# Side-chain replacements in a minibinder against a transposase

A tryptophan on one of the helices of the target, a transposase, was the most distinctive residue of the binding site. Aliphatic and charged side chains surrounded it, and a minibinder of 79 residues was modelled against this surface.

Target sequence: MDQDMVVLARVRLLSANRRVVRGAEGLWIYRLLTQVEPETYGSKLVYVLVETSASPLLRELPEQRAALLDEALEVARSLDTSNPYRAKMLARALAARRRQTTDDHPPQPQPQPRPSEERRQQTALVEEPDRHGVRDVVSG

Starting binder sequence: QSLSDSDIRALKRFLLEFIIIGGEEVRKNIPVYARLFEKLFSGRPVTLTEEEIAVLRKAAKKFPAFERRVLDVLSRVSA

Folding the sequences together gives this model.
Amino acid sequence: MDQDMVVLARVRLLSANRRVVRGAEGLWIYRLLTQVEPETYGSKLVYVLVETSASPLLRELPEQRAALLDEALEVARSLDTSNPYRAKMLARALAARRRQTTDDHPPQPQPQPRPSEERRQQTALVEEPDRHGVRDVVSG
Amino acid sequence: QSLSDSDIRALKRFLLEFIIIGGEEVRKNIPVYARLFEKLFSGRPVTLTEEEIAVLRKAAKKFPAFERRVLDVLSRVSA
Repeated sequence: MDQDMVVLARVRLLSANRRVVRGAEGLWIYRLLTQVEPETYGSKLVYVLVETSASPLLRELPEQRAALLDEALEVARSLDTSNPYRAKMLARALAARRRQTTDDHPPQPQPQPRPSEERRQQTALVEEPDRHGVRDVVSG
Repeated sequence: QSLSDSDIRALKRFLLEFIIIGGEEVRKNIPVYARLFEKLFSGRPVTLTEEEIAVLRKAAKKFPAFERRVLDVLSRVSA
């Protein structure tokens, strides 16, 4: 139905010249491509979903973080058992969900975040120049 | 009526977050969100279709932090 967007997604992947496109861009690309080629792109979708769930943006949004991990589990479980990445991606998603369950049930009320750190976290998803963790210098 | 730079920034911020947190609404409409992402981040002038506006309006109602800002922007854009 939306063949034009499938072609665009493939072009974006080739233009990115990276093994994995991340963040919101990776999410729309791999969600779209997984609909048409689930065995080819599903493991990358799981990877990006789990990575994104750990974003500082979601620190204060546990229901939204859980929804990302539930989607990741759903996608990983839907991969054929012959898919060489299925077990690894499923294990990765389960580990992330286990970690979130621990974070969501603290034994007592947590101190509020320090004011200065709130400002830094606000910029994590705006795609402003943020030099944090520069493993890949390729601009997206 | 054309979108101001401020309006475009507001829609971009909303879209970046809603693609991540919007759950099934995003998954069920992924081609529309893909077009919106491409349009808003292309650097070219943005023209939204009736479908894109309707999807954004529904999305904004699901995200109270952005609801008023996004709905205000969309009220000024007639398809």

All structures and binding outcomes described here were predicted by computer, and none was measured. The binder's first helix initially met target residues including A24, L27, T52, L57 and L58. Its second helix lay across the tryptophan, W28, and reached the target's D2, M5, L8 and R12. Each mutant was built from the running best, at first the starting design, and compared with it.

## F to H at position 37

Predicted affinity improved after the replacement of F by H at position 37, and this mutant became the running best. In the binder's second helix, F37 had rested against target A24, E25 and W28, and histidine kept the latter two. Elsewhere, binder L16 reached A24, while I19 and I30 lost contact with W28. A smaller, polar ring may have suited the acidic E25 better while still offering W28 a flat face.

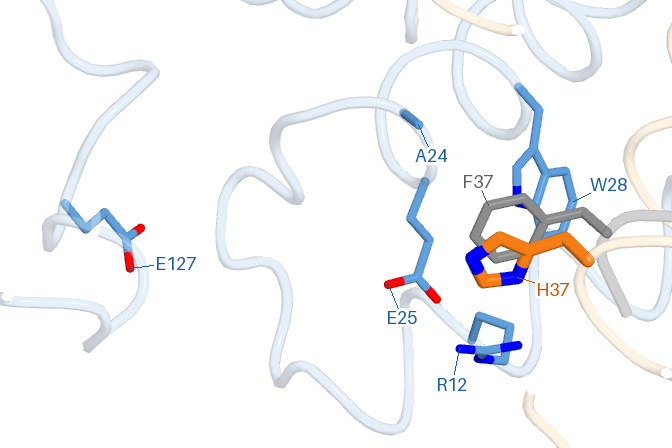
F to H at position 37 near target A24, E25 and W28, with the old side chain gray, the new one orange and target residues blue. Here and below, any dashes link polar atoms that lie close in one sampled model; a bond that most other predictions lack is treated as absent in the text.

## R to V at position 27, A to I at 34, H to N at 37 and F to Y at 63

Together, R to V at position 27, A to I at 34, H to N at 37 and F to Y at 63 were expected to weaken the complex greatly. No reliable pose emerged. Binder R27 had lain against target R31 and E71 and formed a salt bridge with E74, which valine could not supply. Binder A34 had touched M5 and W28, H37 had touched E25 and W28, and F63 had met Q64. Lost charge pairing or crowding at position 34 were plausible causes, but neither was isolated.

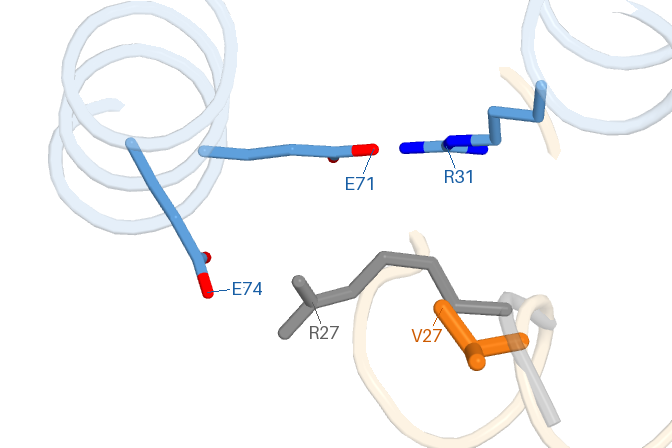
R to V at position 27, laid onto the earlier pose, with target R31, E71 and E74.

## I to S at position 20

Replacing I with S at position 20 left a much weaker predicted binder, whose placement was uncertain. From the first helix, I20 had nestled among target A24, T52, L57 and L58. Serine was probably too small and polar to fill this largely hydrophobic patch.

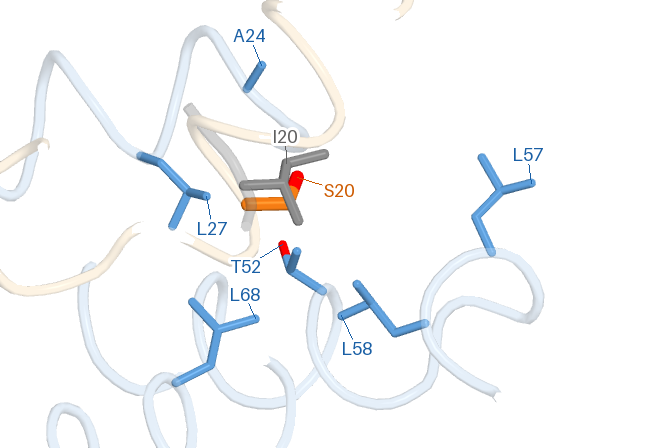
I to S at position 20, with target A24, T52, L57 and L58.

## I to Y at position 19

Once I had become Y at position 19, computed affinity was far lower. Tyrosine kept the isoleucine's contacts with target A24 and L27 and its backbone hydrogen bond to R31, and also reached W28. However, binder E17 and I21 lost target L57, and H37 lost E25. The bulky ring may have pushed its neighbours out of position.

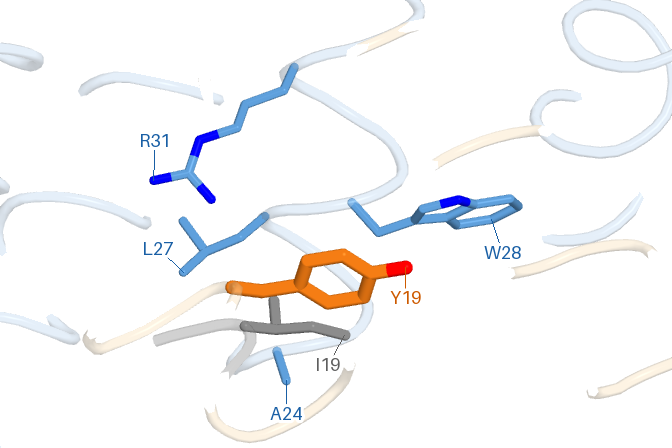
I to Y at position 19, with target A24, L27, W28 and R31.

## I to K at position 30

With I changed to K at position 30, predicted affinity fell steeply, and the binder could not be placed with confidence. In the second helix, I30 had leaned on target R31 and L32. Lysine presumably matched L32 less well and brought a positive charge close to the arginine.

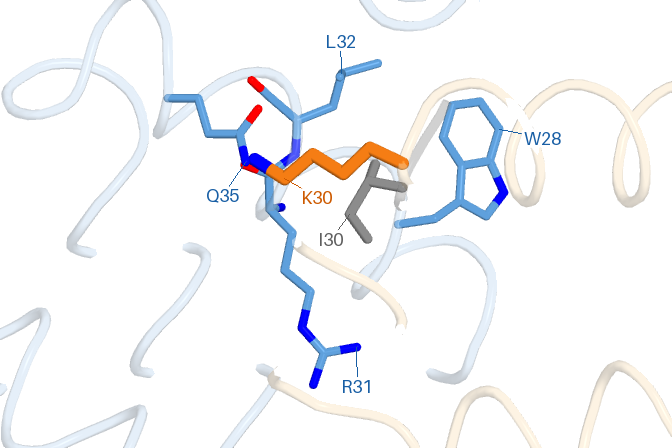
I to K at position 30, laid onto the earlier pose, with target W28, R31, L32 and Q35.

## E to A at position 38

After E was replaced by A at position 38, the modelled grip was about as tight as before, and the running best stood. Binder E38, in the second helix, had touched target L8 and formed a salt bridge with R12, whereas alanine hardly reached either. The bridge apparently contributed little, as is common for ion pairs exposed to water.

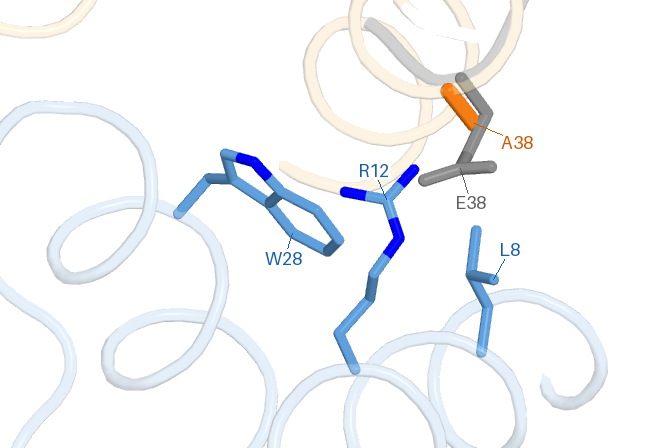
E to A at position 38, with target L8 and R12.

## I to E at position 20

Computed affinity was greatly reduced after the replacement of I by E at position 20, and no dependable pose was found. Burying a carboxylate where isoleucine had met target A24, T52, L57 and L58 would probably have cost hydration with little in return.

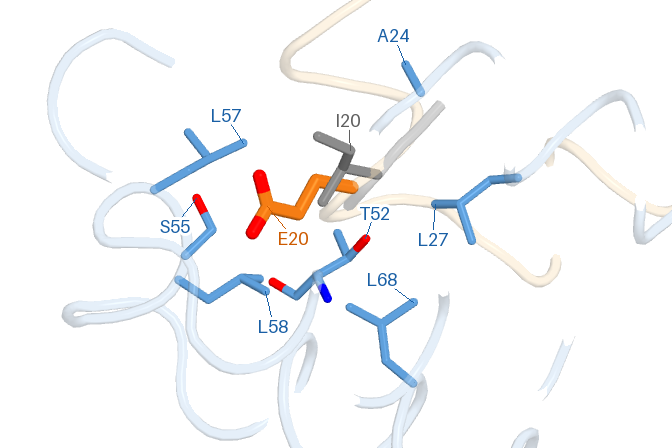
I to E at position 20, laid onto the earlier pose, with target A24, T52, L57 and L58.

## A to G at position 34

Replacing A with G at position 34 was expected to strengthen the complex, and the mutant became the running best. The alanine's methyl group had pressed against target M5 and W28, which glycine only grazed. Reduced contact did not itself explain the gain, although removing the methyl may have let the second helix settle more comfortably over W28.

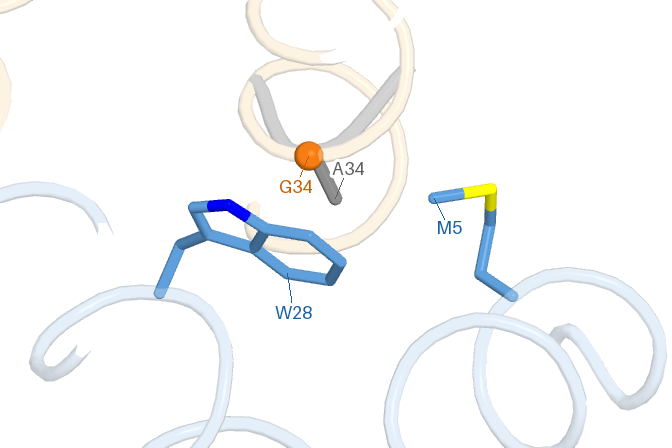
A to G at position 34, with target M5 and W28.

## I to S at position 30, P to K at 31, R to L at 35 and F to Y at 63

The combination of I to S at position 30, P to K at 31, R to L at 35 and F to Y at 63 left a far weaker binder in prediction. Serine gave up the isoleucine's packing against target R31 and L32, only brushing L32 and Q35. Lysine retained the proline's contacts with target D2 and M5 and added a salt bridge to D2, while leucine kept M5 but lost the arginine's bridge to D2. Either ring at loop position 63 scarcely reached target Q64. Lost packing at position 30 was a likely contributor, though it was not tested separately.

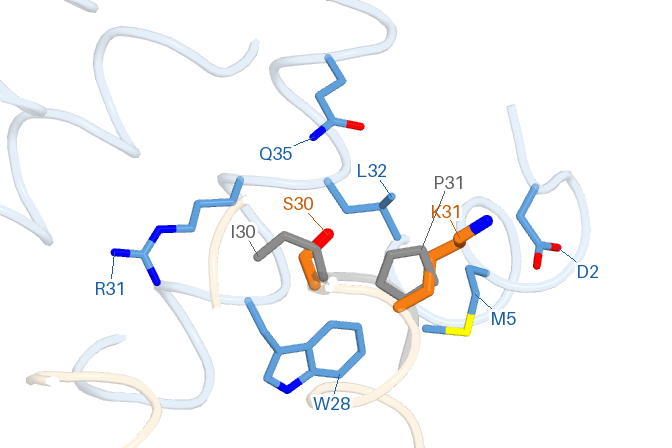
P to K at position 31 and I to S at position 30, with target D2, M5, R31 and L32.

## E to H at position 38

Once E had become H at position 38, predicted affinity was essentially unchanged, and the replacement was not kept. Histidine still touched target L8 but lost both packing and charge pairing with R12, again suggesting that the salt bridge was dispensable.

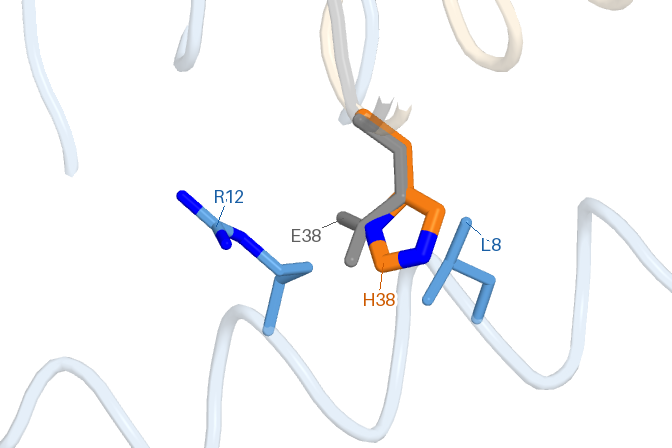
E to H at position 38, with target L8 and R12.

## I to W at position 20

With I changed to W at position 20, modelled affinity dropped sharply, and the pose became unreliable. The indole was probably too large for the space among target A24, T52, L57 and L58. Taken with serine and glutamate, this suggested a need for both hydrophobicity and a close fit.

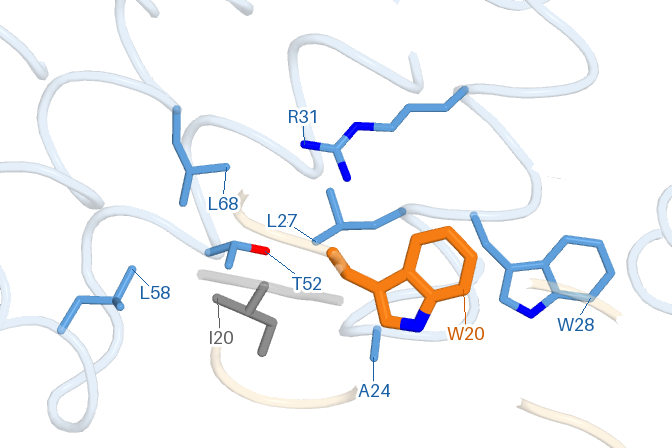
I to W at position 20, with target A24, L27, T52 and L58.

## S to D at position 75

Replacing S with D at position 75 left the predicted grip about the same, and the running best was retained. Neither side chain, in the binder's fourth helix, made lasting contact with the target.

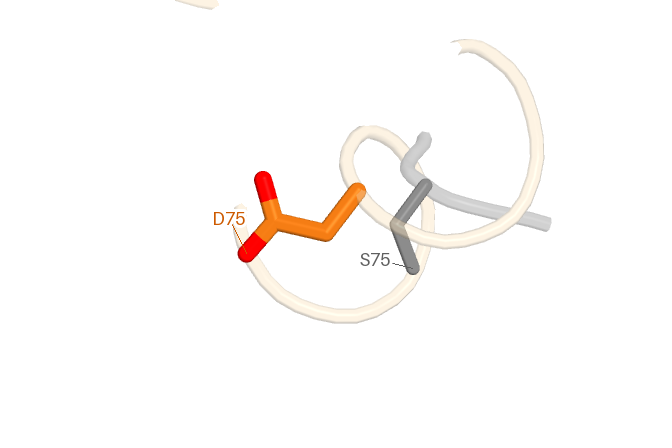
S to D at position 75, with no target residue close enough to be drawn.

## I to P at position 30

Predicted affinity was much reduced after the replacement of I by P at position 30. Proline still met target R31 and L32 and added Q35, but binder R27 lost its contact with R31. Lacking an amide hydrogen, proline may have distorted the second helix, particularly with P31 next to it.

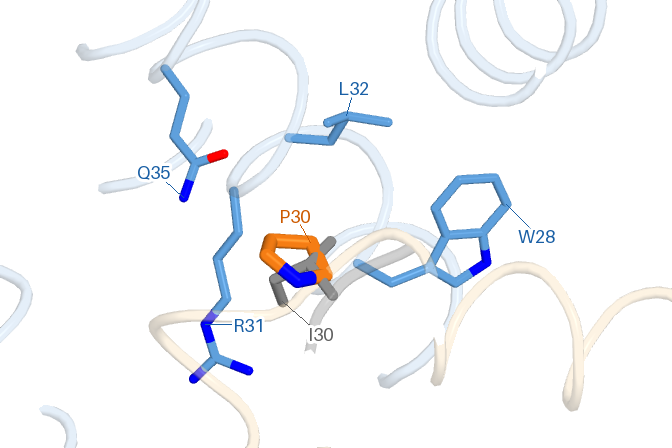
I to P at position 30, with target R31, L32 and Q35.

## L to D at position 16, P to A at 31, E to H at 38 and T to S at 49

Jointly, L to D at position 16, P to A at 31, E to H at 38 and T to S at 49 were expected to strengthen the complex, and all were carried into the running best. Aspartate kept the leucine's contact with target A24, and alanine kept the proline's with D2 and M5. Histidine touched L8 but gave up R12, and loop position 49 had no persistent target contact. Binder I30 regained target W28, perhaps because alanine allowed a more regular helix. The histidine had made little difference alone, and no single replacement could be credited.

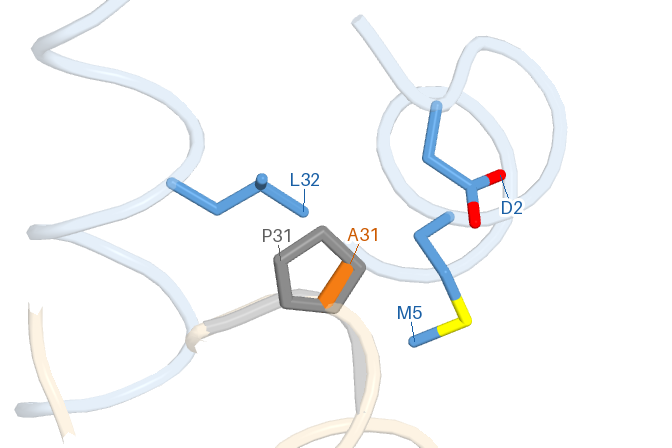
P to A at position 31, with target D2, M5 and L32.

## V to A at position 73

Changing V to A at position 73 left an about equally good predicted binder and was not adopted. This fourth-helix position had no stable target contact with either residue. Binder A31 lost target D2, apparently at little cost.

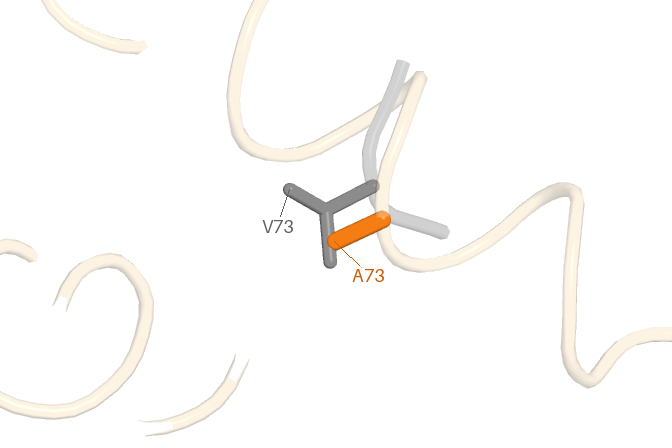
V to A at position 73, with no target residue near enough to appear.

## I to T at position 21

Once I had become T at position 21, computed affinity was much the same, so isoleucine stayed. Binder I21, in the first helix, had touched target L57 and Q64, and threonine kept only L57. Its similarly branched side chain may have preserved enough packing.

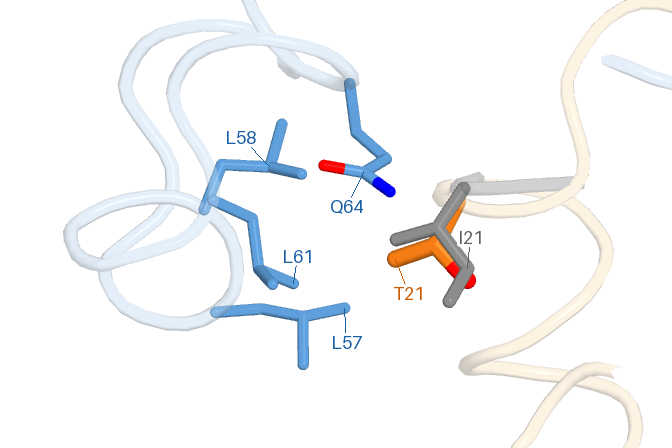
I to T at position 21, with target L57 and Q64.

## The resulting design and the target's preferences

The best design carried L to D at position 16, P to A at 31, A to G at 34, F to H at 37, E to H at 38 and T to S at 49. Its interface was modelled with confidence, and it was predicted to bind far better than the starting design.

Final binder sequence: QSLSDSDIRALKRFLDEFIIIGGEEVRKNIAVYGRLHHKLFSGRPVTLSEEEIAVLRKAAKKFPAFERRVLDVLSRVSA

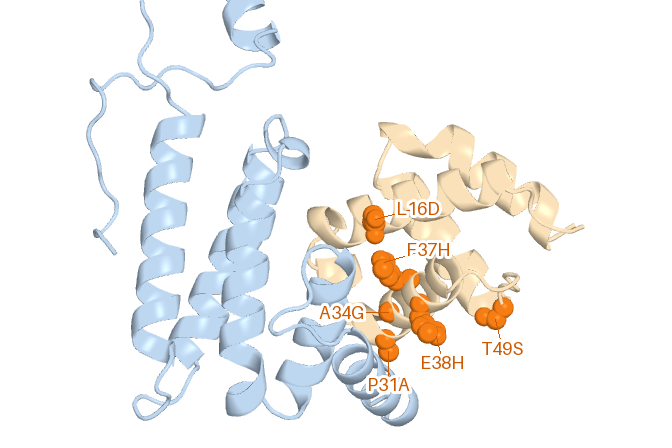
The final complex, with the target pale blue, the binder pale orange and side chains that differ from the start as orange spheres.

The predictions favored medium-sized, branched aliphatic side chains at three binder positions: I19 against target A24 and L27, I20 against T52, L57 and L58, and I30 against W28, R31 and L32. Near target W28, they preferred glycine to alanine at position 34 and histidine to phenylalanine at 37. Binder R27, beside target R31 and E71, and R35, paired with D2, remained in the interface but were never changed alone. Positions 21, 38, 73 and 75 tolerated the replacements tried, and a salt bridge to target R12 appeared unnecessary. The choices to avoid, on these predictions, were a large aromatic at position 19 or 20, a small polar or acidic residue at 20, and lysine or proline at 30.